Side-chain replacements in an antibody Fv against a plasmid stabilization protein

The target, a plasmid stabilization protein from Candidatus Yanofskybacteria: MNWSVIITEKAKKSLRRIPRSDYNIISNIIDKLKLNPFLSSVQKLKADTDTWRLRTGNYRIFLKLFPNEKVVFVLNVKRRTATTY

The starting Fv: VH: QVQLVQSGAEVKKPGASVKVSCRASGYTSTNYFVSWVRQAPGQGLEWMGWIFIPRGVKDYSQKLQGRVTMTTDTSTNTVYMELRTLQSDDTAVYYCARGRFIVGSIYFDNGMDVWGQGTTVTVSS VL: DVVMTQSPLSLPVTLGQPASISCRSSQSLVDFDGIDYLNWFQQGPGQSPRRLIYKVSNRSSGVPDRFSGSGSGTDFTLKISRVEAEDVGVYYCMQSSFGPPTFGGGTKVEIK

Here is the predicted structure of the unmutated complex.
């Protein structure tokens, strides 16, 4: 049974700003989350047991997981910041 | 069949608060969120916010931010909407409406496919 | 906020005749997944709203096939092929592509 992936308005706003070429990377990750949100690149955030971070390319994707309901929320998508660039 | 049953009508004075309940009855899956929508007399529909039933994810309209709080009680399948610092223009019928996620789909239409009967809140001095 | 504009505001119709309601958005509703999240609701006199159509053209369960939706981008239409007495009420479009969700101003359908 596949997981439901829900993208919050905050995350949608971020997704609208990314280059089209990077959209395929994010779309592929969303497809993988539907099958299994516990990907090897997913790390739990220490401050919240329900909140996770996924790294892919130049992006960090913040998730909230509800395993019993098989629901994952994409809370935010952030591009990695380089202070020297 | 799933029904959303709301608490009864309320009459309030300006400055007071109101807390409206919305209880799911009948057999339901747990993949719901509840939206709140209000309708002033003779007016259209205004979205107030939504809350995911299990907990932890919600969003409020910017107009009502700071005055509205939505909470859940999963043991009773009940959602609460509290609106504080009431004014006369908060007089309206308040509806809860259920949205569904389609399991296993990238599709996340949060429509409002089941509506409560409405709760009339009258704010008068 | 996305402004949804409906026309007409009032629509007197004859039983058995077609009816058409227009909804226009202030910006394209095509979301990042290529889908227009445009919904239609009906509110009968003294009743709660009922969802008729989601994602432009998909009928909700139990909605008769005389109701159809069409459109894309900024222009959307709800059609009733043959109006029945139970179709009276106020019809609303709503977009959920962009936060916050926003409703049109409504179209009152009355039997002549």
């Amino acid at each position: 049974m596949n997981w439901s992936v829900i993208i919050t308005e905050k995350a949608k706003k971020s997704l609208r700003r990314i280059p089209r070429s990077d959209y395929n990377i994010i779309s592929n990750i969303i497809d993988k989350l539907k099958l299994n949100p516990f990907l090897s690149s997913v790390q739990k955030l220490k401050a919240d047991t329900d909140t996770w971070r996924l790294r892919t390319g130049n992006y960090r994707i913040f998730l909230k997981l509800f395993p019993n309901e098989k629901v994952v929320f994409v809370l935010n998508v952030k591009r990695r910041t380089a202070t020297t660039y | 069949q799933v029904q959303l049953v709301q608490s009864g009508a309320e009459v309030k004075k300006p400055g007071a608060s109101v807390k409206v309940s919305c209880r799911a009855s009948g057999y339901t899956s747990t993949n719901y969120f509840v939206s709140w929508v209000r309708q002033a007399p003779g007016q259209g529909l205004e979205w107030m916010g939504w809350i995911f039933i299990p907990r932890g994810v919600k969003d409020y309209s910017q107009k009502l931010q700071g005055r509205v709080t939505m909470t859940t009680d999963t043991s009773t399948n009940t959602v609460y909407m509290e609106l504080r610092t009431l004014q006369s223009d908060d007089t309206a019928v308040y509806y809860c409406a259920r949205g569904r996620f389609i399991v296993g789909s990238i599709y996340f239409d949060n429509g409002m496919d089941v509506w409560g009967q409405g709760t009339t809140v009258t704010v008068s001095s | 906020d996305v402004v949804m504009t409906q026309s007409p505001l009032s629509l007197p119709v004859t039983l058995g005749q077609p009816a058409s309601i227009s909804c226009r958005s202030s910006q394209s509703l095509v979301d990042f997944d290529g889908i227009d999240y445009l919904n239609w609701f009906q509110q009968g006199p003294g009743q709660s709203p009922r969802r008729l159509i989601y994602k432009v053209s998909n009928r909700s369960s139990g909605v008769p096939d005389r109701f159809s939706g069409s459109g894309s981008g900024t222009d959307f239409t709800l059609k009733i092929s043959r109006v029945e007495a139970e179709d009276v009420g106020v019809y609303y479009c709503m977009q959920s592509s962009f936060g916050p969700p926003t409703f049109g101003g409504g179209t009152k359908v009355e039997i002549k």

Binder residues carry HC (heavy chain) or LC (light chain) and are numbered sequentially along each chain; unprefixed residues are the target's. Initially, the HC loops covered a hydrophobic strand surface around I6, F66, V71 and F73 and reached helix residues I30 and K34, while the LC loops met a helical patch including E9, K12, R16 and Y23. Nothing was measured: all structures and binding effects were computational predictions.

1. The first design changed G to N at HC position 56, G to Q at HC 104 and S to L at LC 97. The glycines had grazed K64 and N2 through S4, respectively, and the serine backbone had hydrogen-bonded to K12 and R16. On a quick pass, the prediction was weaker binding. No reliable pose emerged to explain why, and the starting Fv remained the parent sequence.

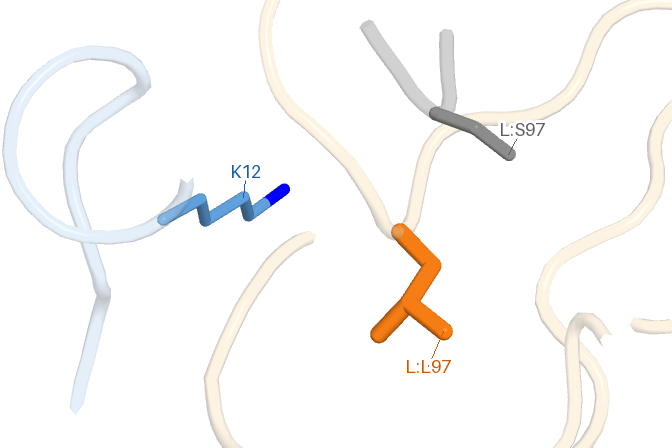
S to L at LC 97 near K12, with the old side chain gray, the new one orange and the target blue. Throughout, dashed lines are the polar contacts of just the one model drawn; the text follows the consensus of the predictions, so the two can differ.

2. Next came N to Q at HC position 31 and F to L at HC 52. The asparagine had bonded to the E69 backbone, and the ring had rested on F66, V71 and F73. Basically, the pair pushed predicted binding downward and was dropped. Lost aromatic packing was plausible, but the pose was uncertain.

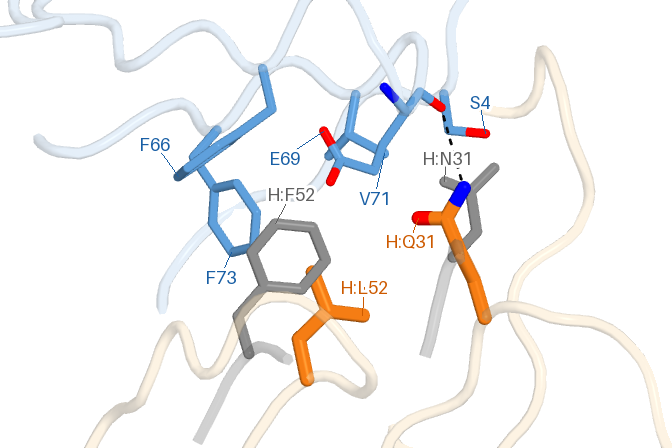
F to L at HC 52 and N to Q at HC 31, near F66, E69, V71 and F73.

3. F to I at HC position 52 removed the same ring, while D to E at LC 31 lengthened a salt-bridge partner of K12 and R16. Modeling suggested that the binder lost affinity, so the parent sequence stayed. No dependable structure resulted, though an aliphatic side chain may again have substituted poorly for the ring.

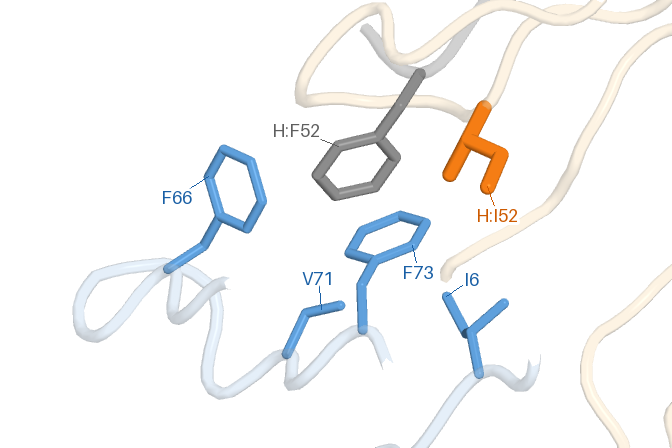
F to I at HC 52, near I6, F66, V71 and F73.

4. This design combined V to F at HC position 57, I to V at HC 106 and D to V at LC 31. The old residues had contacted F73, the I30/K34 patch and the K12/R16 pair, respectively. Given these replacements, the binder was expected to bind far better, and it became the parent sequence. The pose shifted: HC F57 spread over T8, K64, F73 and L75, HC V106 kept I30 and K34, and HC W47 and HC W50 engaged E9. LC V31 merely brushed Y23, and LC S97 lost its backbone bonds. Broader packing probably outweighed the lost polar contacts, though no replacement was isolated.

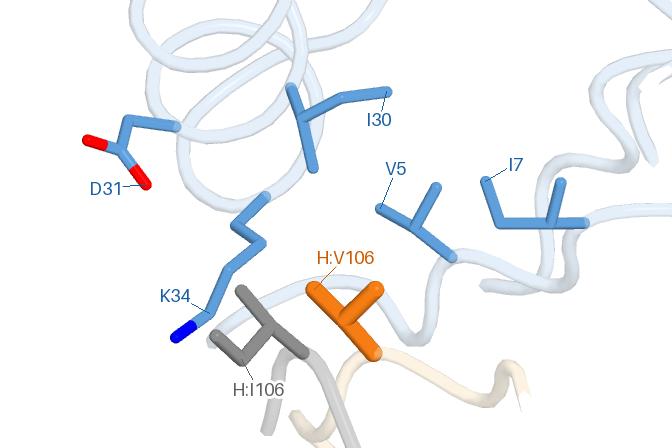
I to V at HC 106, near V5, I7, I30 and K34.

5. P to K at HC position 54, N to R at HC 110 and S to W at LC 97 altered residues that had skimmed E69, E9 and K12, respectively. At first look, the trio seemed to hurt predicted binding badly and was discarded. The binder could not be placed convincingly; the larger side chains may have lacked room.

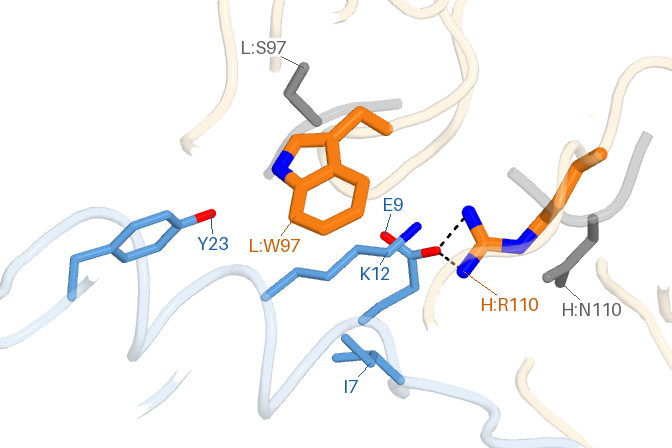
S to W at LC 97 and N to R at HC 110, near I7, E9, K12 and Y23.

6. I to V at HC position 102 accompanied V to F at LC 30. The former site had lightly touched S4, the latter R20 and Y23. Essentially, computed binding went nowhere, and neither was kept. The new ring lay against R20 and Y23, so extra contact there apparently added little.

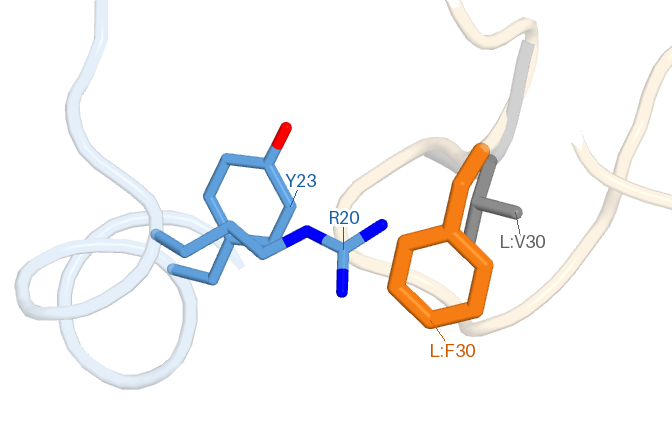
V to F at LC 30, beside R20 and Y23.

7. S to E at HC position 105 came with F to V at HC 108. The serine had paired backbones with V5; the phenylalanine had contacted I7, K12 and L15, its backbone bonding to K12. Modeling indicated a gain in affinity, making this the parent sequence. Both backbone interactions survived, while the ring's packing disappeared. The contacts did not explain the gain, although added negative charge might have suited this basic target.

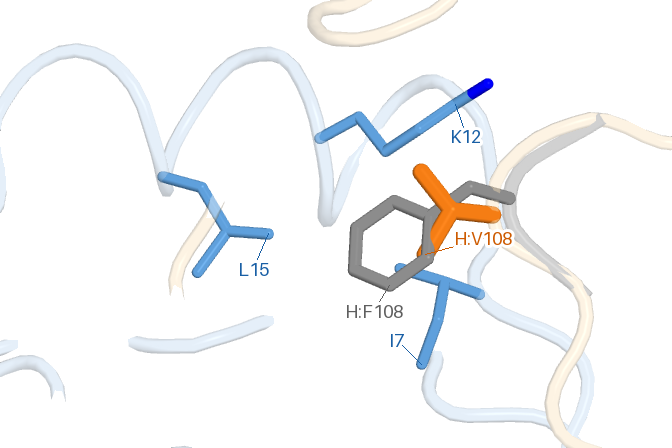
F to V at HC 108, near I7, K12 and L15.

8. F to Y at both HC position 52 and LC 98 added hydroxyls to rings lying on I6/V71/F73 and L15/R16, respectively. So changed, the binder was predicted to bind about the same, and the parent sequence stood. Both rings kept their packing, probably the important part, and LC Y98 added a hydrogen bond to Y23.

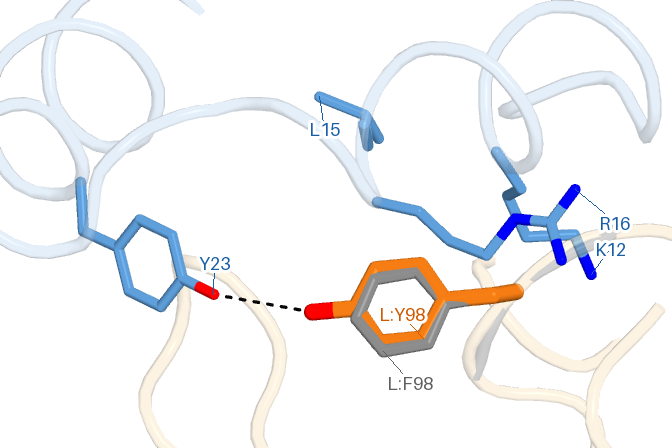
F to Y at LC 98, near L15, R16 and Y23.

9. The replacements were D to S at HC position 59, G to K at HC 104 and G to R at LC 99. The aspartate had bonded to the E9 backbone, the HC glycine had bonded to S4, and the LC glycine had grazed E9, K12, K13 and R16. A quick assessment predicted much weaker binding, and none was retained. Without a trustworthy pose, crowding at the former glycines remained a guess.

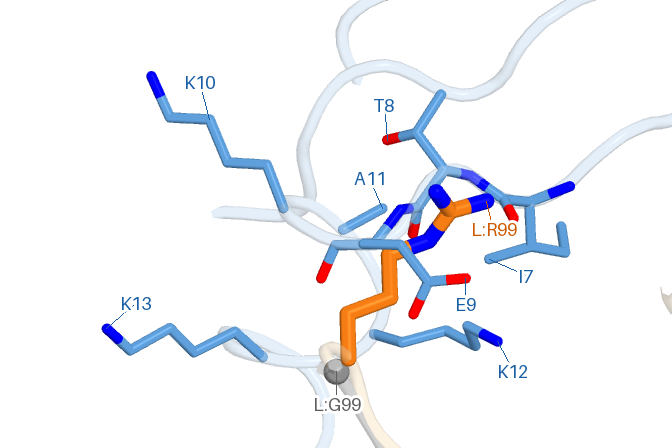
G to R at LC 99, overlaid on the parent pose near E9, K12 and K13.

10. E to S at HC position 105 reverted the residue paired with V5, alongside F to Y at LC 98, over L15 and R16. Overall, this moved predicted binding downward and was set aside. The backbone pairing persisted and the Y23 bond reappeared. Since that tyrosine had been tolerated in design 8, losing the glutamate was the likelier cause.

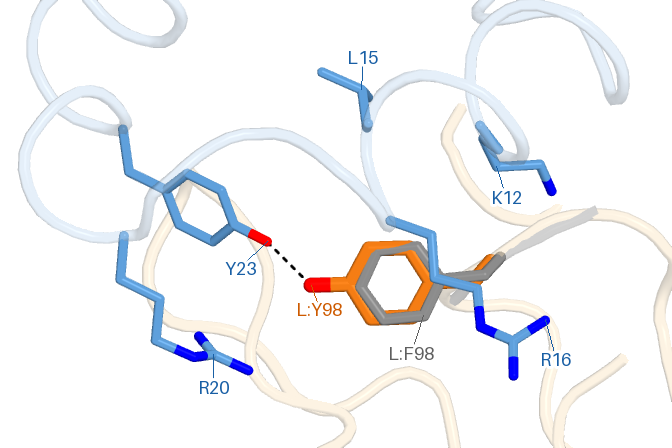
F to Y at LC 98, near L15, R16, R20 and Y23.

11. D to G at HC position 59 removed the side chain holding E9, and F to Y at LC 32 altered a ring nestled among L15, Y23, I26, S27 and I30. Modeling suggested a large loss of affinity, leaving the parent sequence unchanged. No credible pose formed. Either losing the E9 bond or burying a hydroxyl could have been responsible.

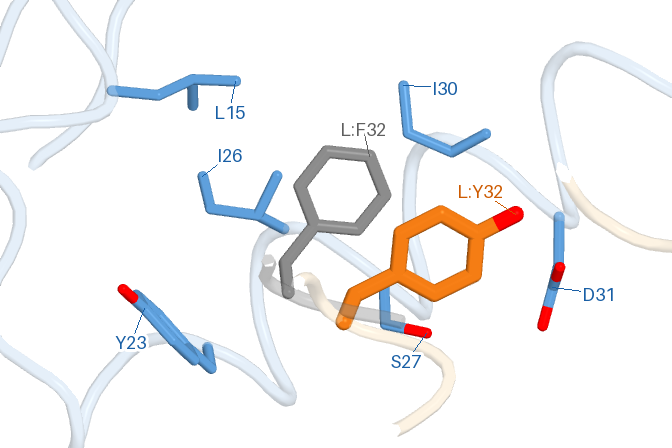
F to Y at LC 32, overlaid on the parent pose among L15, Y23, I26, S27 and I30.

12. The HC received F to L at position 101, E to W at 105 and V to W at 106, previously contacting S4, V5 and I30/K34, respectively. With these, the binder was expected to bind far worse, and they were dropped. HC L101 added I6, HC W105 kept its backbone bond and HC W106 added V5, but HC Y107 lost its I6 packing and I7 backbone pairing. The bulky rings may have displaced the loop.

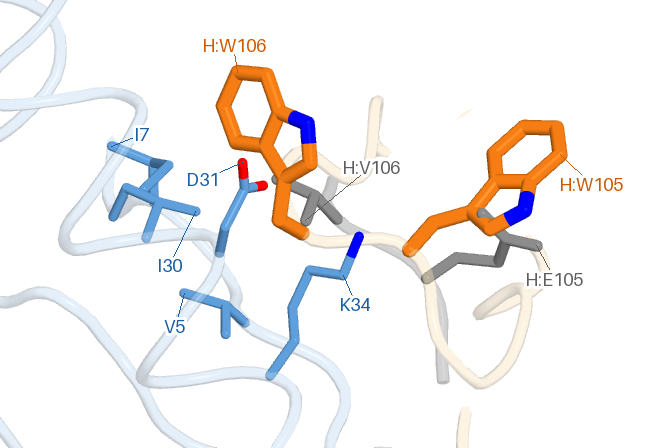
V to W at HC 106 and E to W at HC 105, near V5, I7, I30 and K34.

13. R to T at HC position 55 joined D to N at HC 59. The arginine had leaned on F66 and salt-bridged E69; the aspartate had bonded to the E9 backbone. In short, the pair drove computed binding sharply downward and was rejected. Both polar links vanished, as did backbone bonds to S4 and V5, suggesting that one or both residues had helped position the neighboring CDR-H3 loop.

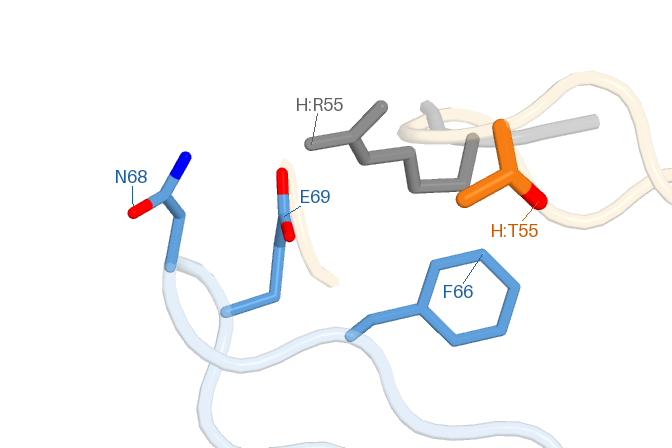
R to T at HC 55, near F66, N68 and E69.

14. Y to H at HC position 107 was combined with S to G at LC 96. The tyrosine had paired backbones with V5 and I7 and covered I6; the serine backbone had bonded to K12. In the model, the binder gained affinity, and this became the parent sequence. Those contacts persisted, while HC F101 reached I6, HC V106 reached I7 and LC V30 bonded to R20, although HC F52 left V71. Smaller side chains perhaps allowed closer seating.

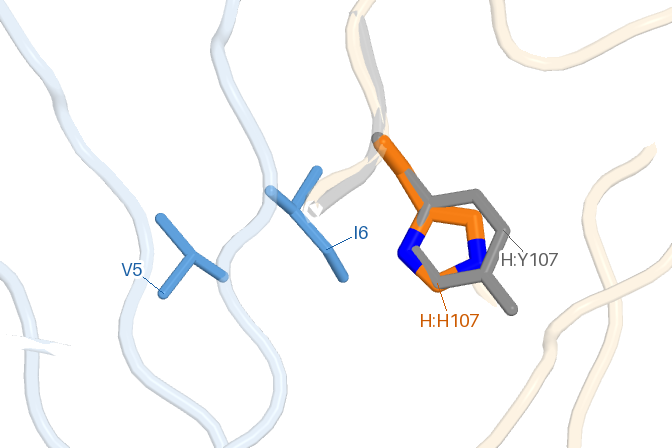
Y to H at HC 107, beside V5 and I6.

15. E to Q at HC position 105 and G to F at LC 96 changed residues whose backbones had held V5 and K12. On a quick pass, the pair seemed to hurt predicted binding severely and was not kept. Both bonds remained, but HC V106 lost V5 and K34, and HC H107 lost its V5 pairing. Added bulk or lost charge may have unsettled the loop.

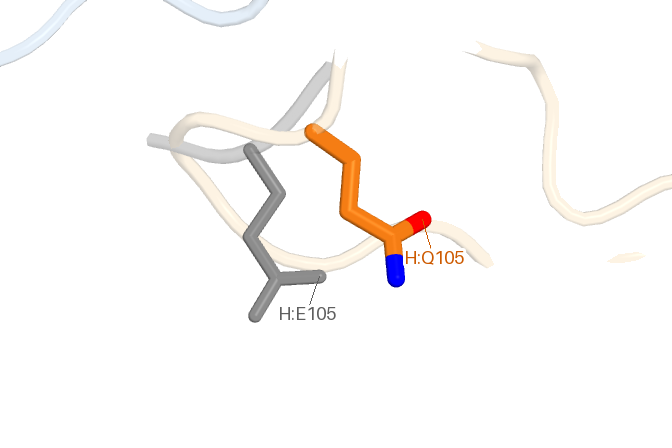
E to Q at HC 105, with no target residue near enough to draw.

16. D to H at HC position 59 replaced the E9 partner, and V to L at HC 106 enlarged a residue seated against V5, I7, I30 and K34. Basically, predicted binding fell, so the parent sequence stayed. Histidine touched E9 without the backbone bond, leucine lost K34, and bonds to K13 and R20 disappeared elsewhere. Either side chain may have fitted less well.

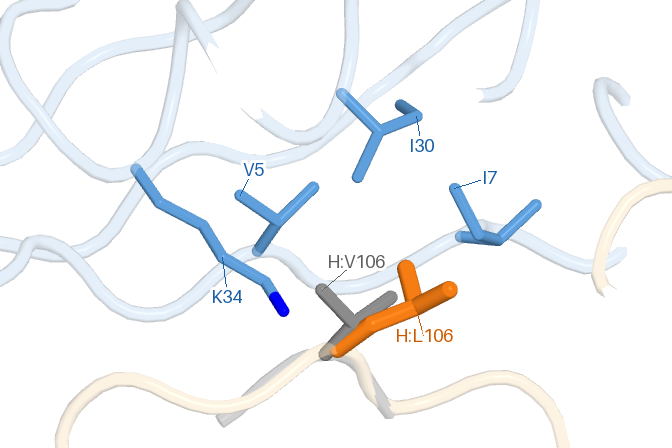
V to L at HC 106, near V5, I7, I30 and K34.

17. F to L at HC position 101, over S4 and I6, came with G to Y at LC 99, loosely adjoining E9, K12, K13 and R16. Modeling pointed to lower affinity, and neither was adopted. Leucine kept its partners and tyrosine pressed against E9 and K13. Despite gains elsewhere, HC contacts with V5, K13 and K64 were lost, possibly because the tyrosine nudged the interface.

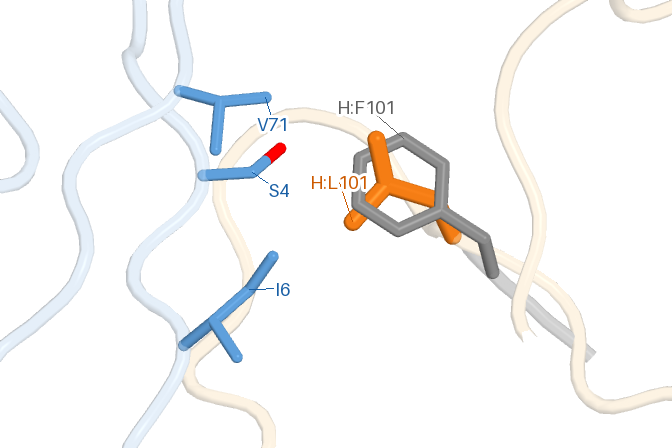
F to L at HC 101, near S4, I6 and V71.

18. N to D at HC position 110 altered a residue brushing I6 and E9, while G to S at LC 96 reverted a backbone partner of K12. Given both, the binder was predicted to bind worse, and the parent sequence stood. The K12 bond held, but HC D110 made no lasting contact. Repulsion from E9 or the restored serine's bulk could have contributed.

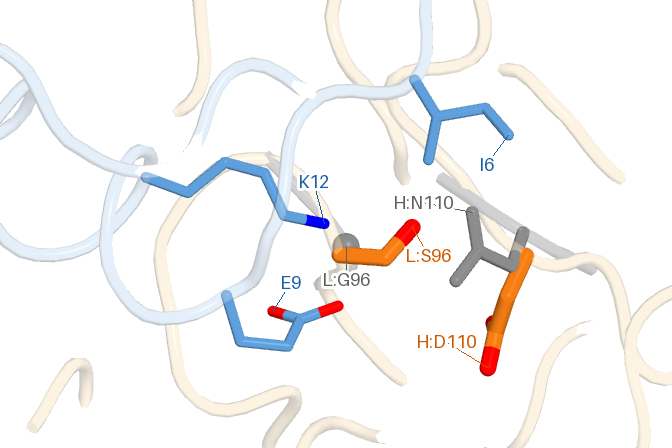
G to S at LC 96 and N to D at HC 110, near I6, E9 and K12.

Design 14 was the best overall, with a confidently modeled interface and far better predicted binding than the start. It carried the replacements from designs 4, 7 and 14.

Its sequence: VH: QVQLVQSGAEVKKPGASVKVSCRASGYTSTNYFVSWVRQAPGQGLEWMGWIFIPRGFKDYSQKLQGRVTMTTDTSTNTVYMELRTLQSDDTAVYYCARGRFIVGEVHVDNGMDVWGQGTTVTVSS VL: DVVMTQSPLSLPVTLGQPASISCRSSQSLVVFDGIDYLNWFQQGPGQSPRRLIYKVSNRSSGVPDRFSGSGSGTDFTLKISRVEAEDVGVYYCMQGSFGPPTFGGGTKVEIK

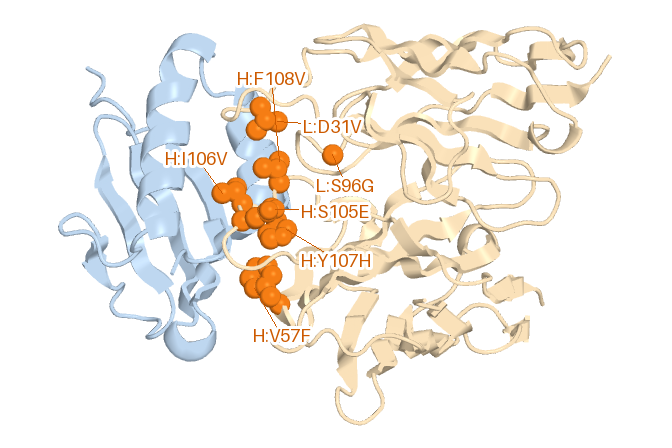
The final complex, with the target pale blue, the binder pale orange and side chains differing from the start as orange spheres.

The predictions favored a CDR-H3 whose backbone, from HC 104 to 107, bonded along S4, V5 and I7, with glutamate at HC 105, compact valines at HC 106 and 108, and histidine at HC 107. They also favored aromatic rings at HC 52 and 57 over the F73 surface, phenylalanine at LC 32 between the helices, and an aromatic at LC 98 against L15 and R16. The preferred polar anchors were HC R55 for E69 and HC D59 for the E9 backbone. Because replacements always came in groups, these individual preferences remained inferences. The models argued against removing those anchors, enlarging HC V106, or adding bulk at the glycines at HC 104, LC 96 and LC 99.